Engineer: The target is a bacterial ester cyclase, possibly just one domain of it: MDNKMIVQRLVDEVINGRQLDVLDELCTPALAPKLRLAFMQFLEAFGDWRQTVVELVAEADTVVARFRCEGTQTGDWLGLPATGRRMRIDEVYFFRIENGRIVRLWGLEDTWTRRRQLAGEDARLGELGSLS

The starting nanobody, numbered sequentially along its chain, is: QVQLVESGGGLVQAGGSLRLSCAASGFTFPILFMAWYRQAPGKEREWVAAINLLFGSTKYADSVKGRFTISRDNAKNTVYLQMNSLKPEDTAVYYCYVFSDEEYWGQGTQVTVSA

Backbone model:
Amino acid sequence: MDNKMIVQRLVDEVINGRQLDVLDELCTPALAPKLRLAFMQFLEAFGDWRQTVVELVAEADTVVARFRCEGTQTGDWLGLPATGRRMRIDEVYFFRIENGRIVRLWGLEDTWTRRRQLAGEDARLGELGSLS
Amino acid sequence: QVQLVESGGGLVQAGGSLRLSCAASGFTFPILFMAWYRQAPGKEREWVAAINLLFGSTKYADSVKGRFTISRDNAKNTVYLQMNSLKPEDTAVYYCYVFSDEEYWGQGTQVTVSA
Repeated sequence: MDNKMIVQRLVDEVINGRQLDVLDELCTPALAPKLRLAFMQFLEAFGDWRQTVVELVAEADTVVARFRCEGTQTGDWLGLPATGRRMRIDEVYFFRIENGRIVRLWGLEDTWTRRRQLAGEDARLGELGSLS
Repeated sequence: QVQLVESGGGLVQAGGSLRLSCAASGFTFPILFMAWYRQAPGKEREWVAAINLLFGSTKYADSVKGRFTISRDNAKNTVYLQMNSLKPEDTAVYYCYVFSDEEYWGQGTQVTVSA
């Protein structure tokens, strides 16, 4: 399974499909329980969460992915009370993959746009990466 | 064919109660999350209550906490909204929402609360 397919399975099966046990196949034993806890906390706050892979780039043991993320905040999360507001933002993640398993990841999300959307402000800035 | 059928709406006096039902059928993927939304005339659709089927947890908008209860029938893929202590401002079309492989919306059921 190539490294891009490992990231695609993480999105399709774990995140969108809620099959959290698949983390044991895709991640090292050290990482899998950490990601499980993080996804459980997040999916509790955004029960209709969905991610789409917009771009995938792979070189050697690194995969970089841009995700389009959507959901409705129905639980408290990161100090923001649940408002039922819709969120739609991009996130970028770097995955290090060794021996067919994710060993670590690092991500950057548009936290400013997310906070504005969840606070009820007009936050179209989440698409600033595309200039025409 | 995926189908969502809402029922239980109607006219009720302030302080009264209604129970809405949403029967879900035709899903080939697991249902992950069910919710109720409402839309009053001239206003945007707003979230009311949700049940997260992964965790079994329920959540409510502040405007309905303590008055509304979301629940489901374990056997029938049916979600309910028990609405107590109804106020005129609860008047709206109530929509069932189901998240599975995609988002699915019901056709809506009218709730009217008279003063």

Analyst: Every structure and every effect on binding here comes from computation, not experiment.

Engineer: The first step is Y97W, in the binder's CDR3, where the tyrosine lies against target D48 and hydrogen-bonds to it. Does this improve recognition of the target?

Analyst: No, predicted recognition worsens sharply, and the starting design stays. The variant has no reliable pose, so its contacts are unknown. Tryptophan is bulkier and lacks the hydroxyl, so it probably cannot meet the aspartate in the same way.

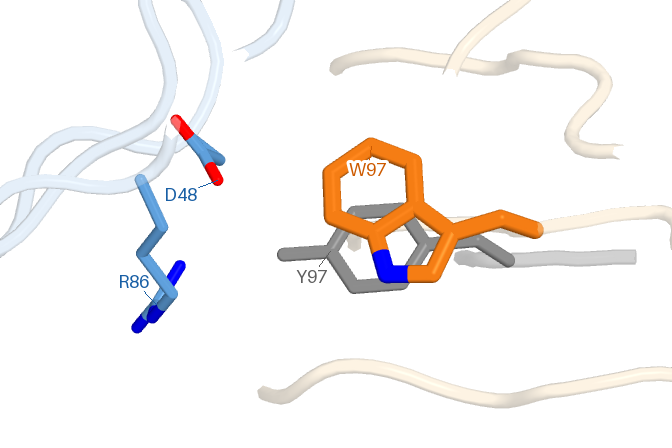
Y97W beside target D48 and R86, with the old side chain in gray, the new one in orange and target residues in blue. Only one of the repeated predictions is pictured each time, with dashes for its possible hydrogen bonds; the discussion ignores those that don't recur across predictions.

Engineer: Binder F99, in the same loop, also rests on target D48. With F99A, would the nanobody hold on more firmly?

Analyst: No, far less firmly in the prediction, and no trustworthy complex emerges. Trimming the ring to a methyl group likely removes surface that CDR3 needs to sit against the target.

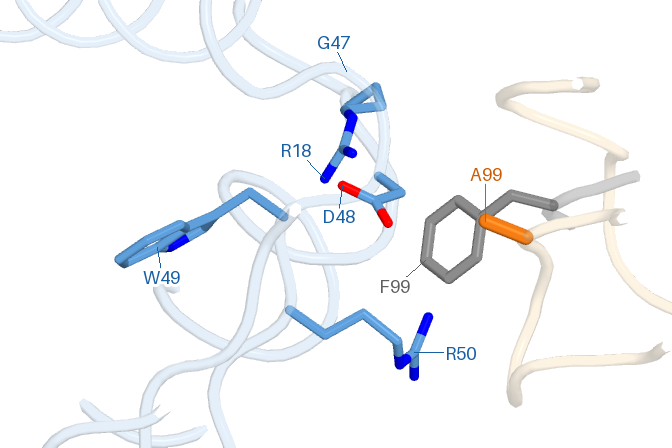
F99A with target R18, G47, D48, W49 and R50.

Engineer: In CDR2, binder A50 touches target T74. In which direction does A50L push binding?

Analyst: Steeply downward, as computed. The model cannot place this variant with confidence. Alanine already reaches the threonine, so leucine may simply have no room.

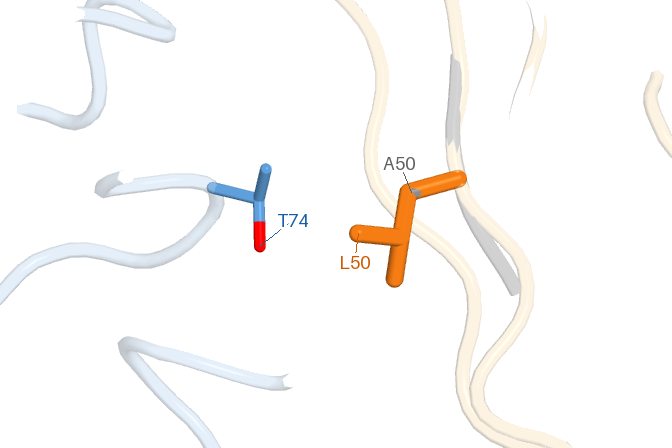
A50L laid onto the earlier design's pose, next to target T74.

Engineer: Binder S57, also in CDR2, hydrogen-bonds to target E44. In the model, does S57N tighten or loosen the complex?

Analyst: It loosens the modelled complex, again leaving the pose uncertain, so the starting design still stands. Asparagine can donate a hydrogen bond too, but its longer side chain may put the donor in the wrong place for this glutamate.

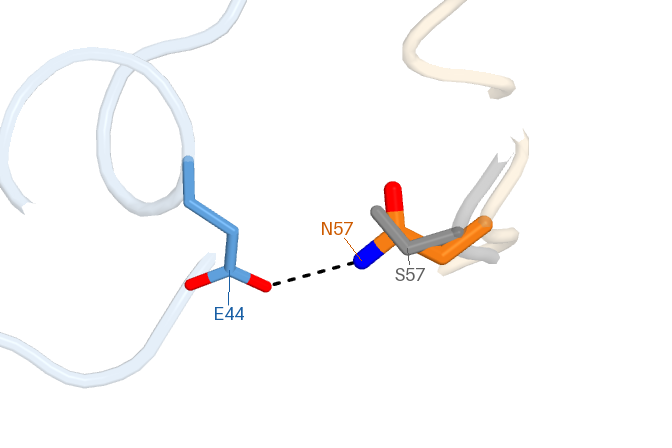
S57N next to target E44.

Engineer: L54 in the binder's CDR2 leans on target R18. Does L54V make this a better binder?

Analyst: Yes, a much better one by prediction, and it becomes the best design so far. Valine keeps the contact with R18. Binder F55 now also reaches target L20, and binder F99 adds target W49 and R50, although binder K59 loses its salt bridge to target E44. The shorter side chain may let the nanobody settle closer, with the extra packing outweighing the lost charge pair.

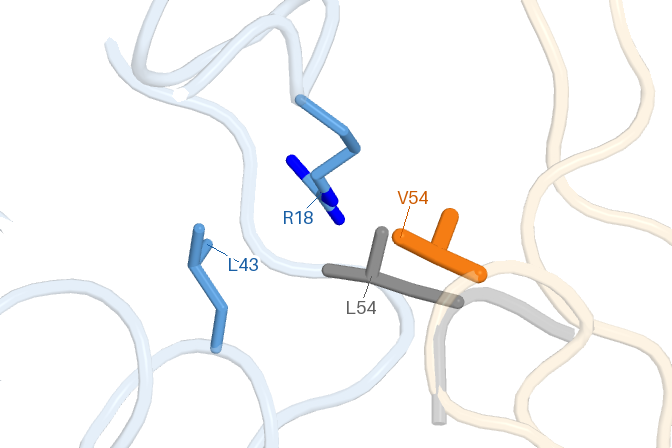
L54V with target R18 and L43.

Engineer: Building on that, the next step is F55K. This CDR2 phenylalanine covers target L20, M40, L43 and E44. Does lysine improve recognition?

Analyst: No, recognition is predicted to fall a long way, and there is no dependable pose. Lysine could in principle pair with E44, but the other three partners are hydrophobic. Placing a charge among them, while giving up the ring, is probably costly.

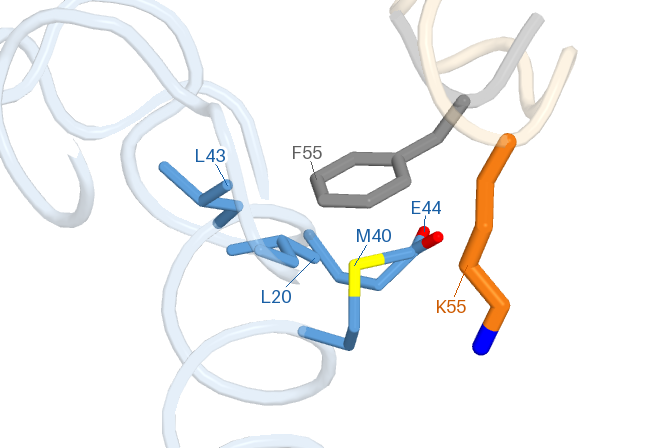
F55K with target L20, M40, L43 and E44.

Engineer: Back at binder Y97, with its packing and hydrogen bond to target D48, would Y97L give a firmer hold?

Analyst: No, the expected hold is much weaker. Leucine makes no lasting contact with the target, and binder F99 loses target W49 and R50. With both a larger and a smaller replacement faring badly, the position seems to need tyrosine's particular reach and hydroxyl.

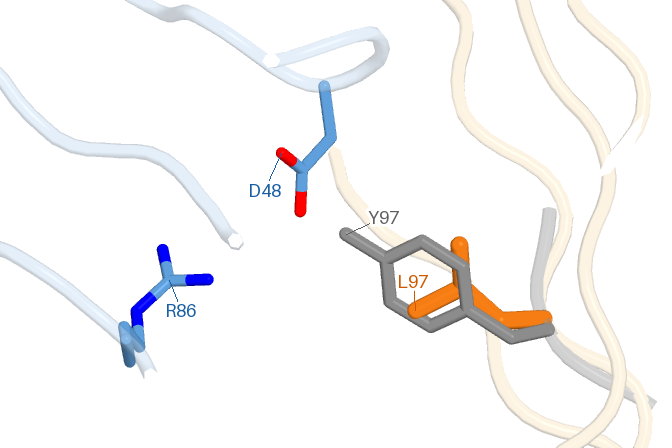
Y97L with target D48 and R86.

Engineer: In the best design so far, binder F99 touches target D48, W49 and R50. Which way does F99I move binding?

Analyst: Downward, by a large predicted margin. Isoleucine keeps only D48, and binder F33 and A50 both lose target T74. Taken with the alanine result, this suggests that being hydrophobic is not enough. The broad, flat ring may also help seat the neighbouring loops.

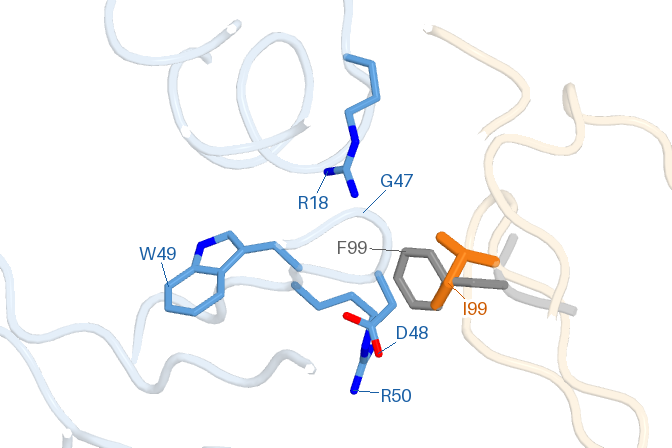
F99I with target R18, G47, D48, W49 and R50.

Engineer: In CDR1, binder F33 lies against G47, D48 and T74, all in target loops. Does F33H tighten or loosen the modelled complex?

Analyst: It tightens it in the model, and joins V54 in the best design so far. Histidine touches the same three residues, so the contacts alone don't explain the gain. A smaller, more polar ring may suit a surface of backbone, aspartate and threonine.

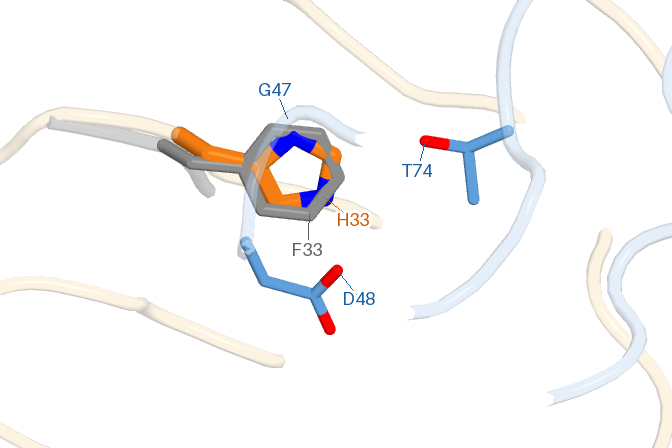
F33H with target G47, D48 and T74.

Engineer: Binder A50 still sits against target T74. Is the nanobody a better binder with A50Y?

Analyst: No, it is predicted to be far worse, with no convincing placement on the target. Tyrosine differs chemically from leucine, yet both fare badly here, which points to bulk as the likely problem.

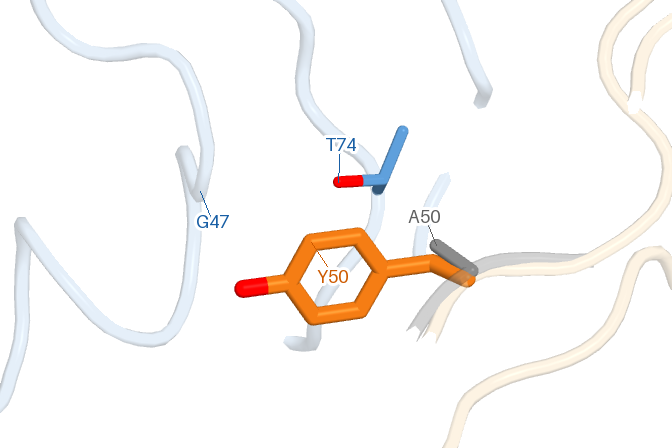
A50Y laid onto the earlier design's pose, with target G47 and T74.

Engineer: Next is F55I, replacing the binder ring that spans target L20, M40, L43 and E44. Does recognition improve?

Analyst: No, computed recognition worsens. Isoleucine retains L43 and E44 but misses L20 and M40. Binder K59 regains its salt bridge to E44, while binder E103 comes near the like-charged target E70. Staying hydrophobic seems less damaging than introducing lysine, but isoleucine is probably too short to cover the patch.

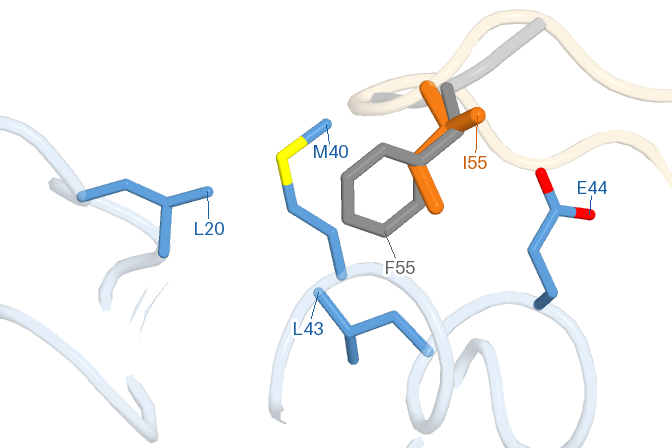
F55I with target L20, M40, L43 and E44.

Engineer: E102, in the binder's CDR3, only grazes target R50. Would E102W grip the target more firmly?

Analyst: No, less firmly according to the model. Tryptophan does pack against R50, and binder E103 is no longer close to the like-charged target D48. Both sound helpful, so the contacts don't account for the result. Perhaps the glutamate's negative charge near the arginine is worth more than the added packing.

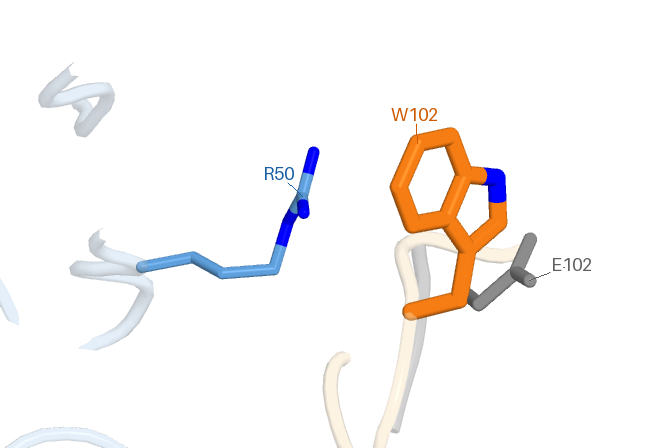
E102W next to target R50.

Engineer: Binder H33 now holds the spot against target G47, D48 and T74. Where does H33M push binding?

Analyst: Downward, in the prediction, so histidine stays. Methionine keeps G47 and D48 but lets go of T74. Both phenylalanine and histidine reach all three, so a ring seems to span this site better than a flexible chain, with the polar ring preferred.

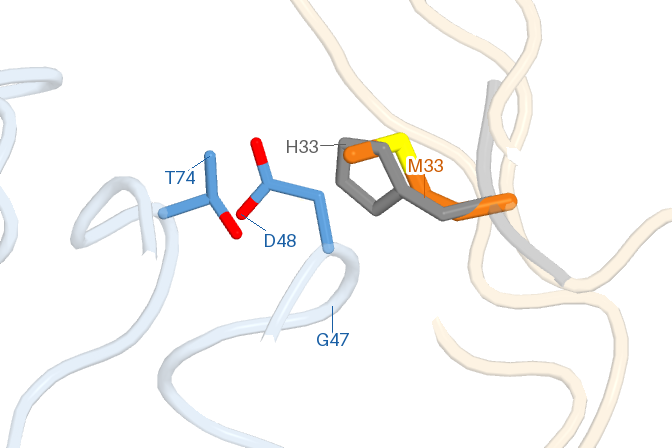
H33M with target G47, D48 and T74.

Engineer: In the best design so far, K59 in the binder's CDR2 rests on target T74 and G75. Does K59S make the modelled complex tighter or looser?

Analyst: Tighter, as modelled, and this replacement is carried forward with V54 and H33. Serine hydrogen-bonds to the backbone of target T74, and binder N52 gains a hydrogen bond to the backbone of target E44. The lysine was no longer forming its salt bridge, so trading a long, flexible side chain for a short hydrogen-bonding one probably costs little and improves the fit.

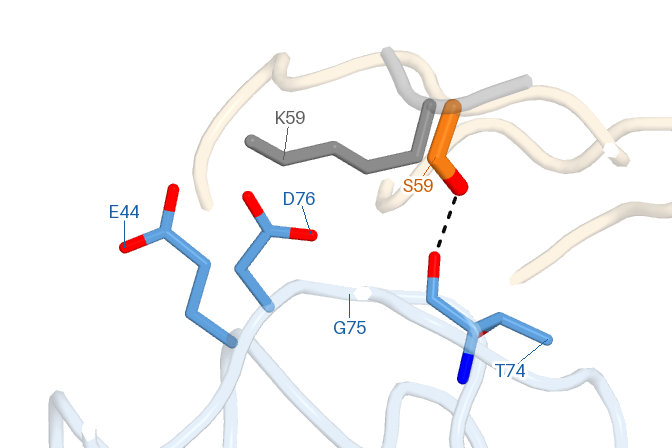
K59S with target E44, T74, G75 and D76.

Engineer: Binder M34, in CDR1, has no consistent contact with the target. Does M34T make a better binder?

Analyst: No, the prediction is about the same, so methionine stays. Threonine makes no regular contact either. Binder F55 loses target L20 and binder S57 loses its hydrogen bond to target E44, but those shifts don't show in the outcome.

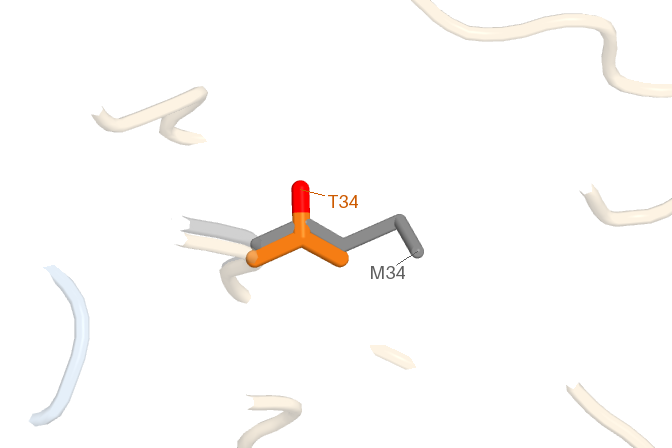
M34T, with no target residue close enough to be drawn.

Engineer: Which design comes out best overall?

Analyst: The one carrying F33H, L54V and K59S. It has a confidently modelled interface and is predicted to bind far better than the start. Its sequence is: QVQLVESGGGLVQAGGSLRLSCAASGFTFPILHMAWYRQAPGKEREWVAAINLVFGSTSYADSVKGRFTISRDNAKNTVYLQMNSLKPEDTAVYYCYVFSDEEYWGQGTQVTVSA

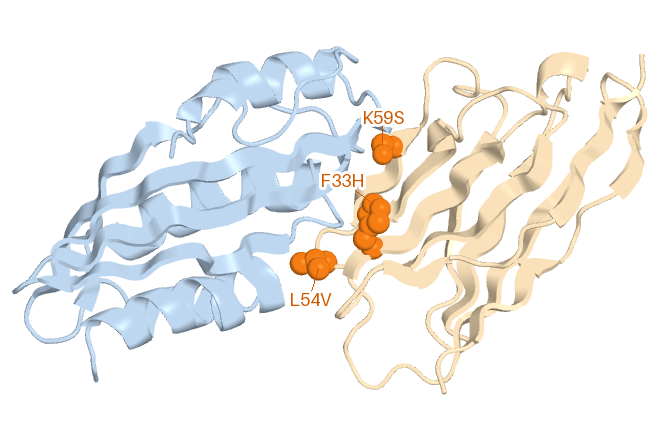
The whole final complex, with the target in pale blue, the binder in pale orange and the side chains that differ from the start as orange spheres.

Engineer: So what does this target want from a binder?

Analyst: The predictions favor aromatic side chains in three places on the binder. Phenylalanine at 55 covers the target's L20, M40, L43 and E44. Tyrosine at 97 and phenylalanine at 99 meet target D48, with the tyrosine supplying a hydrogen bond. Histidine is preferred at 33, against target G47 and T74.

Around those rings, they favor compact residues: alanine at 50 against target T74, valine at 54 against target R18, and serines at 57 and 59 to hydrogen-bond with target E44 and the T74 backbone. Binder L32, framework W47, N52 and E103, which forms a salt bridge with target R86, also contact the target, but no step tests them.

The predictions argue against bulk at 50, a positive charge at 55, asparagine at 57, tryptophan at 97 or 102, and swapping any of these rings for a non-aromatic side chain.